The target was a RidA family protein from Pseudomonadota.

Target sequence: MATITRLRKSRRMSQIVRHGSTIHLAGQIADDCSQAIEGQSQEVFGNIDALLAEIGLTKSSIVFAQMWLSDLADFAGMNSAWEAWVDPEDPPGRATCQVGLARAGARIEILITAAAEG

Starting minibinder sequence: GFRPISPRNIRQLRREIRKMLRKVRGNPRAERLLRALLREVEAGNPEGVAEKVYAAWRYFRRFPKLRDAMVELMAAVFEAIRD

All structures and binding changes here reflect a prediction model's assessment of each variant, not measurements.

The first trial put tryptophan in place of the binder's Tyr54, on helix 3, and was predicted to improve binding greatly. Tyrosine had rested against only the target's Arg8. Tryptophan kept that contact, reached the target's Ala50, Leu51 and Glu54, and formed a hydrogen bond with Glu54. Its larger ring system probably covered this patch better while still supplying a hydrogen bond donor. Nearby, binder Trp57 gained a hydrogen bond to target Asn47, although binder Arg58 came close to the similarly charged target Arg8. This variant became the running best.

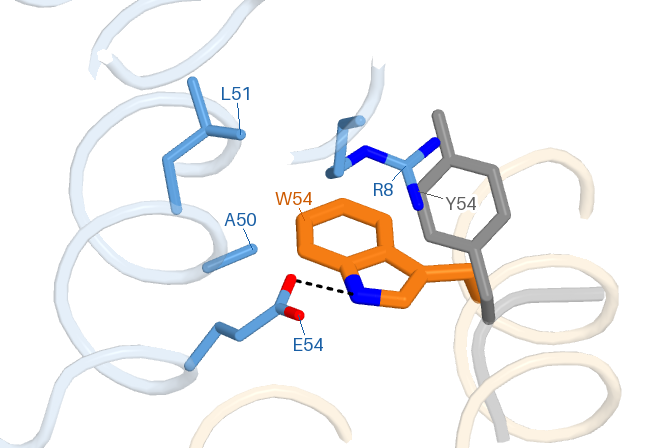
Tryptophan (orange) in place of binder Tyr54 (gray), with target Arg8, Ala50, Leu51 and Glu54 in blue. Here and below, any dashes link polar atoms that lie close in one sampled model; a bond that most other predictions lack is treated as absent in the text.

Lysine in place of the binder's Arg61 was expected to enhance affinity. Arginine had made a salt bridge with target Asp31 and a hydrogen bond to target Asn47. Lysine preserved both, shifted its packing from Asp31 to target Glu43, and added a salt bridge there. Pairing one positive charge with two acidic groups may account for the gain, and the substitution was carried forward.

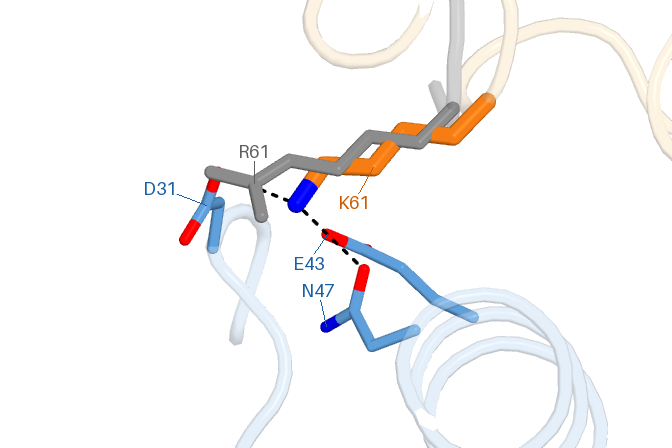
Lysine in place of binder Arg61, with target Asp31, Glu43 and Asn47.

The next trial combined histidine in place of the binder's Trp57 with threonine in place of Lys61, and was predicted to destabilize the complex severely. Histidine retained the contacts with target Ala50 and the hydrogen bond to Asn47, but no longer packed against Gly46 or Asn47. Threonine, short and uncharged, lost both salt bridges and lysine's hydrogen bond. Either substitution could have been responsible, and neither was kept.

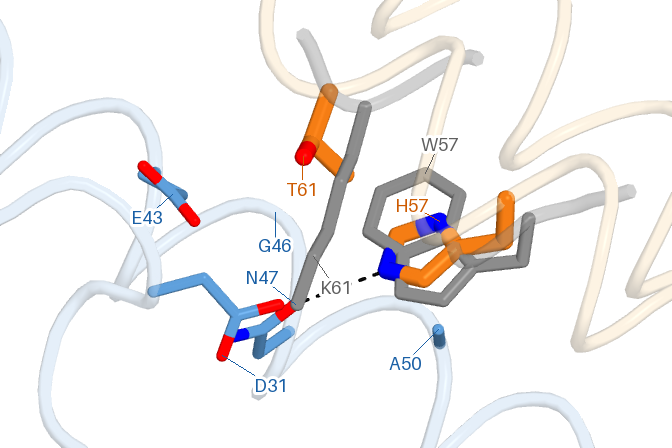
Histidine and threonine in place of binder Trp57 and Lys61, with target Asp31, Glu43, Gly46, Asn47 and Ala50.

Alanine in place of the binder's own Arg8 was predicted to be neutral. This position lay on helix 1, where neither side chain made lasting contact with the target. The running best kept its arginine.

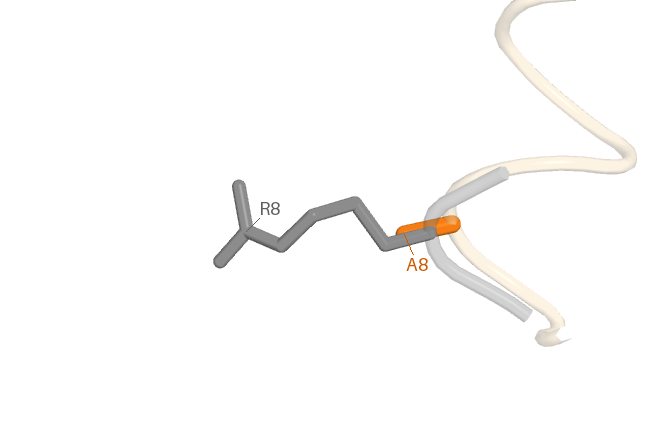
Alanine in place of binder Arg8, with no target residue near enough to show.

With tyrosine in place of Lys61, the binder was far less likely to bind, by the model. Tyrosine lay against target Glu43 and hydrogen bonded to it, but the salt bridges to Asp31 and Glu43 disappeared, as did the bond to Asn47. A neutral hydroxyl was apparently a poor replacement for a positive charge between two acids, so lysine stayed.

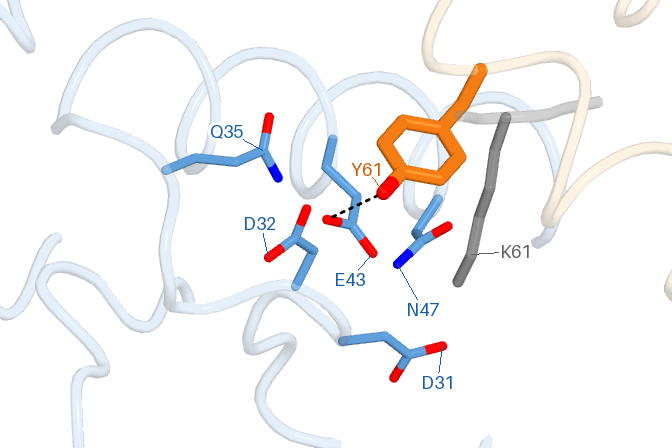
Tyrosine in place of binder Lys61, with target residues including Asp31, Glu43 and Asn47.

On the binder's helix 4, tyrosine in place of Ala75 was expected to leave affinity about the same. Alanine had only grazed target Ala53. Tyrosine packed against the target's Ala53 and Thr58 and hydrogen bonded to the backbone of Leu57, while binder Arg82 picked up target Gly56. These extra contacts brought no clear predicted benefit, and the substitution was set aside.

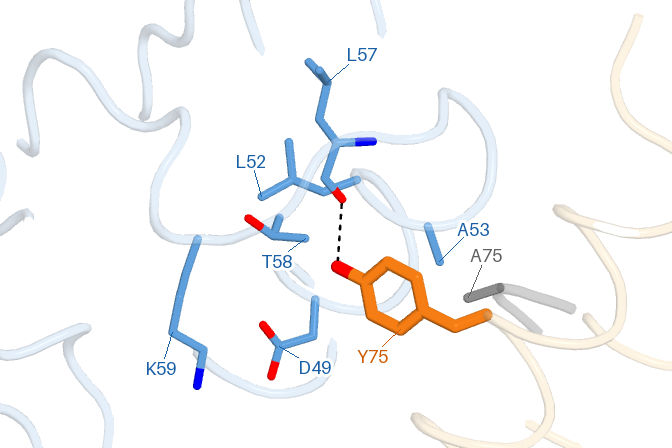
Tyrosine in place of binder Ala75, with target residues including Ala53, Leu57 and Thr58.

Glutamate in place of the binder's Arg67, together with methionine in place of Ala75, was predicted to impair binding sharply. Arginine had leaned on target Gln42, whereas glutamate hardly reached Gln42 or Gly46. Methionine settled against target Ala53, and binder Trp57 lost its hydrogen bond to target Asn47. A negative charge might sit badly beside a target helix bearing Glu43 and Asp49, but this trial could not separate the two substitutions. Both were dropped.

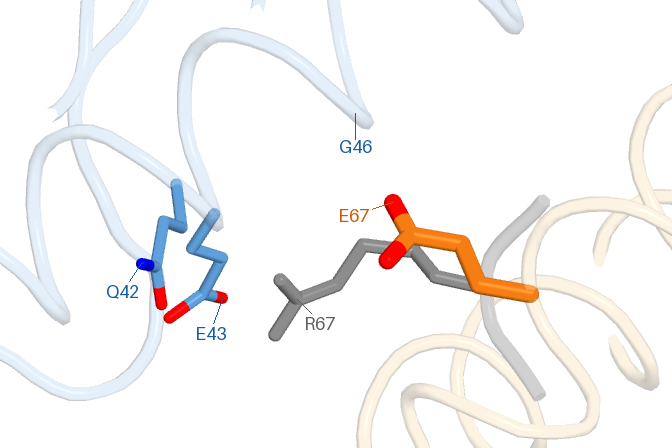
Glutamate in place of binder Arg67, with target Gln42, Glu43 and Gly46.

Arginine in place of the binder's Val71, also on helix 4, was predicted to be strongly deleterious. Like valine, it packed against target Asp49, and it added a salt bridge to that residue, while binder Arg82 gained contact with target Gly56. The contacts therefore did not explain the result. Confining a long, charged side chain here may have cost more than the salt bridge returned. Valine was retained.

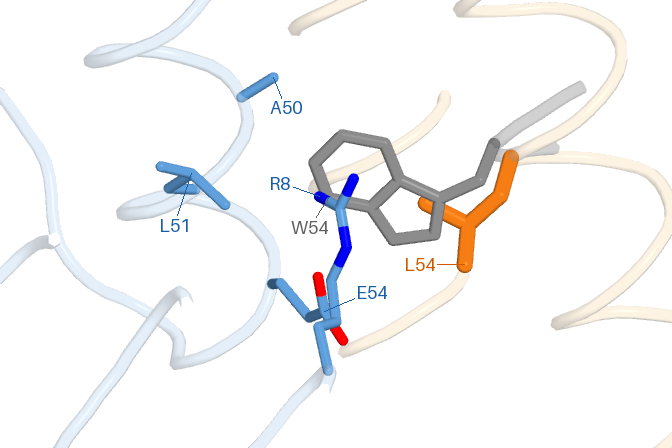
Leucine in place of binder Trp54, with target Arg8, Ala50, Leu51 and Glu54.



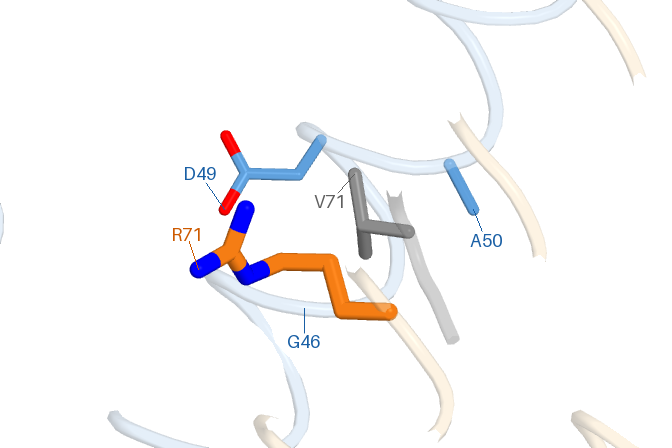
Arginine in place of binder Val71, with target Gly46, Asp49 and Ala50.

In the trial run just before that arginine substitution, leucine in place of the binder's Trp54 was expected to reduce affinity greatly. Tryptophan had covered the target's Arg8, Ala50 and Leu51 and bonded to Glu54, but leucine only brushed Arg8 and Glu54. Binder Trp57 also lost its hydrogen bond to target Asn47, and binder Lys61 let go of target Glu43. Hydrophobicity alone seemed insufficient, and leucine was not kept.

Glutamine in place of the binder's Trp54, which followed the arginine trial, was predicted to impair binding. It hydrogen bonded to target Arg8 and Glu54 and still packed against Arg8, but gave up target Ala50 and Leu51. As with leucine, binder Trp57 lost its bond to target Asn47, and binder Lys61 its hold on target Glu43. Polar contacts seemed to replace only part of what the large ring offered, so tryptophan remained.

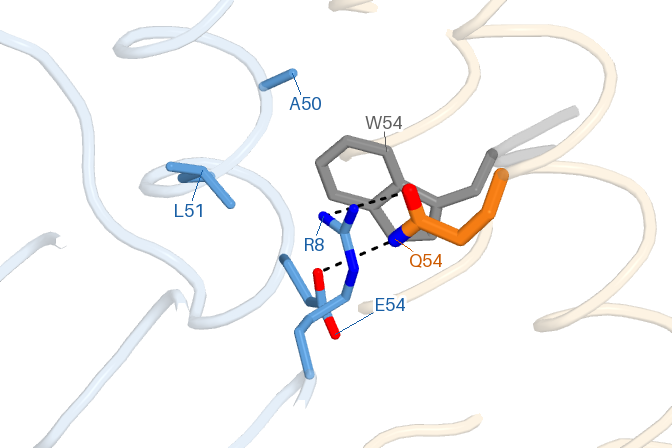
Glutamine in place of binder Trp54, with target Arg8, Ala50, Leu51 and Glu54.

Arginine in place of the binder's Met74, on helix 4, was predicted to destabilize the complex substantially. Methionine had rested on target Ala50, a natural pairing of nonpolar groups. The model could not place the arginine variant reliably, so its contacts were unknown. A charge may be unwelcome over that small hydrophobic spot, and the running best kept methionine.

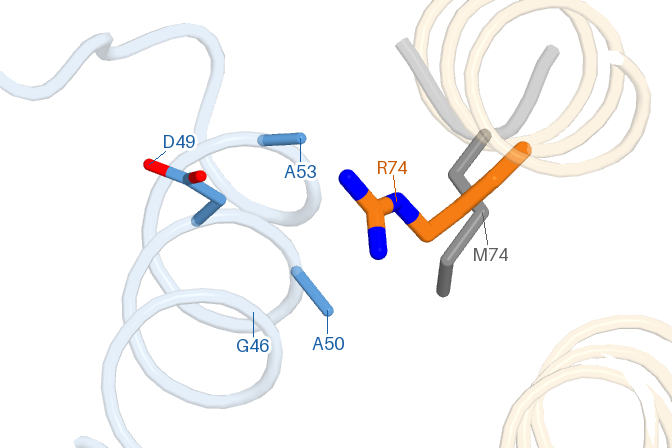
Arginine in place of binder Met74, with target Gly46, Asp49, Ala50 and Ala53.

Isoleucine in place of Val77 left the binder about as likely to bind, by the model. Neither residue at this helix 4 position consistently touched the target. Binder Lys61 stopped packing against target Glu43 but kept its salt bridges. The substitution was not adopted.

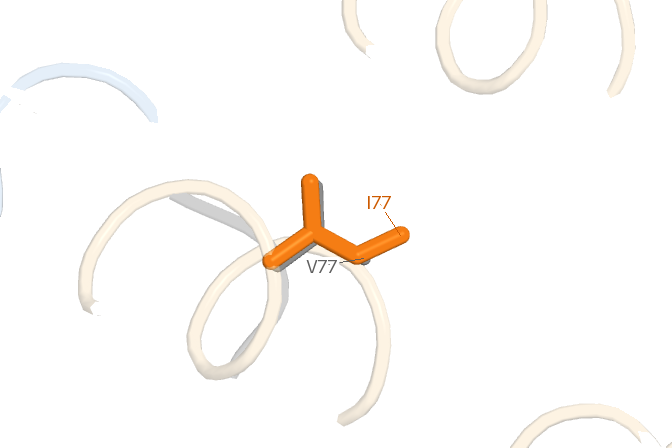
Isoleucine in place of binder Val77, with no target residue close enough to draw.

Isoleucine in place of the binder's Ala75 was expected to reduce affinity sharply. Both side chains made only glancing contact with target Ala53, so the contacts offered no explanation. Size alone seemed an unlikely cause, since tyrosine had been tolerated. Isoleucine branches close to the backbone, which might fit this part of the helix poorly. Alanine stayed.

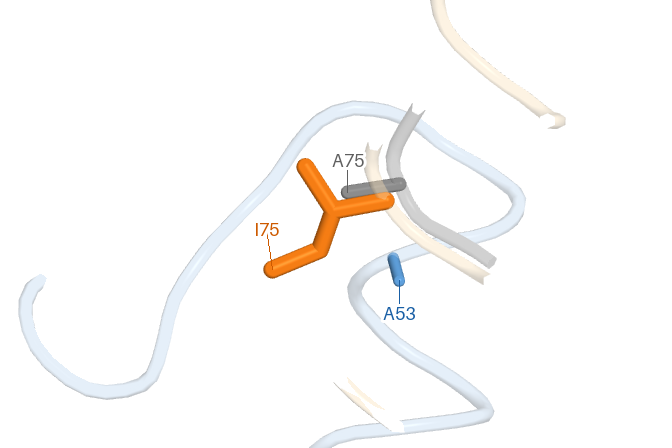
Isoleucine in place of binder Ala75, with target Ala53.

Serine in place of the binder's Ala50 and isoleucine in place of Phe60, both on helix 3, were together predicted to stabilize the complex. Alanine had made no persistent contact, whereas serine hydrogen bonded to target Arg8. Position 60 had no regular partner on the target before or after, and binder Arg82 gained a hydrogen bond to the backbone of target Glu54. The new bonds may have helped, but neither substitution was tested alone. Both entered the running best.

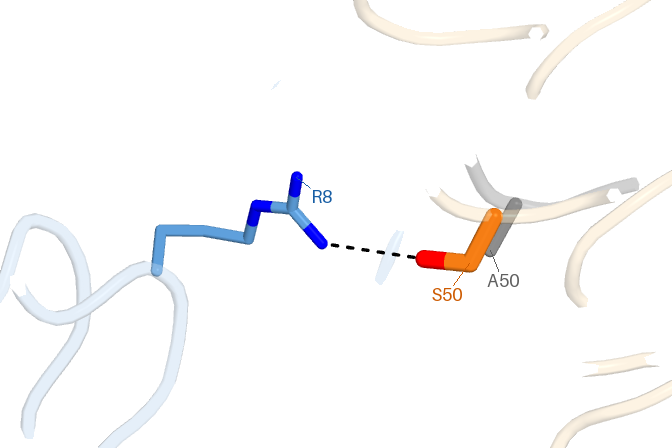
Serine in place of binder Ala50, with target Arg8.

Glutamate in place of the binder's Asn9, on helix 1, was predicted to be neutral. Neither side chain engaged the target consistently. Binder Arg82 lost its new bond to the backbone of target Glu54, which suggested that this bond mattered little. The running best was unchanged.

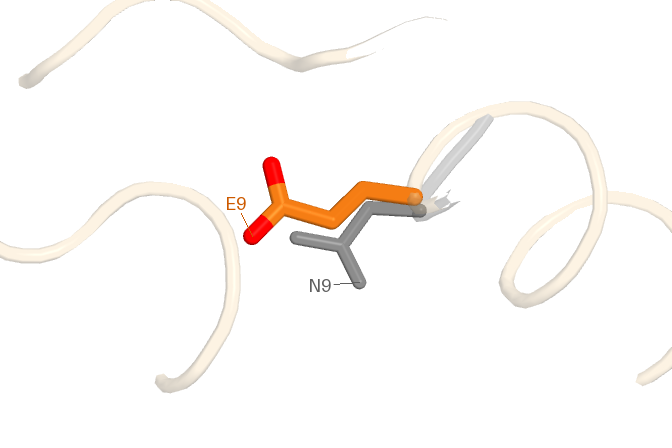
Glutamate in place of binder Asn9, with no target residue near enough to show.

Isoleucine in place of the binder's Trp54 was predicted to be deleterious. It packed against target Arg8 but lost tryptophan's contacts with target Ala50, Leu51 and Glu54. The binder's Ser50 and Trp57 also lost their hydrogen bonds to the target, and Lys61 its packing against target Glu43. Tryptophan, which appeared to help seat its neighbors, was kept.

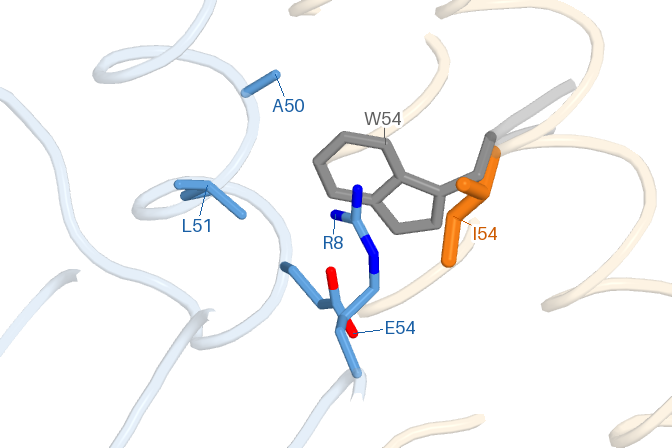
Isoleucine in place of binder Trp54, with target Arg8, Ala50, Leu51 and Glu54.

The best design overall carried serine in place of Ala50, tryptophan in place of Tyr54, isoleucine in place of Phe60 and lysine in place of Arg61. Its interface was confidently predicted, and by the model it was far more likely to bind than the starting design.

Final sequence: GFRPISPRNIRQLRREIRKMLRKVRGNPRAERLLRALLREVEAGNPEGVSEKVWAAWRYIKRFPKLRDAMVELMAAVFEAIRD

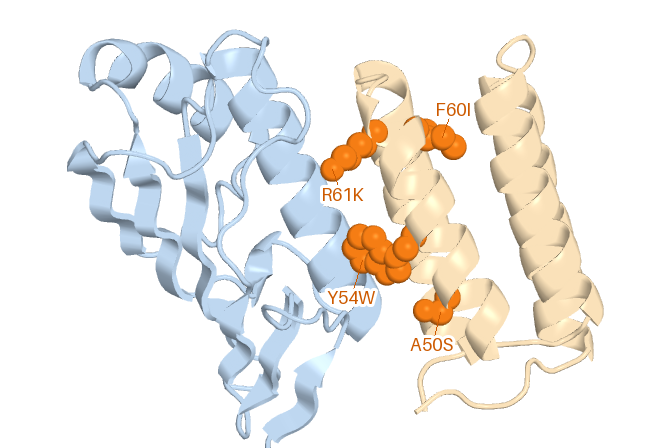
The whole final complex, with the target in pale blue, the binder in pale orange and the side chains that differ from the start as orange spheres.

Against this target, the predictions favored a binder anchored through helix 3. Position 54 did best with tryptophan, which spanned the target's Arg8, Ala50 and Leu51 and bonded to Glu54. Position 61 did best with lysine, a positive charge between target Asp31 and Glu43. Binder Trp57 covered target Gly46 and Ala50 and bonded to Asn47, though it was never varied alone, and Ser50 and Ile60 were favored as a pair. On helix 4, the predictions preferred nonpolar Val71 and Met74 against target Asp49 and Ala50, with the binder's Arg67, Phe78 and loop residue Arg82 completing the interface.

The predictions argued against smaller side chains at binder position 54, uncharged ones at 61, arginine at 71 or 74, isoleucine at 75 and, less certainly, glutamate at 67. They also showed little to gain from lone substitutions at positions 8, 9 and 77, which did not engage the target.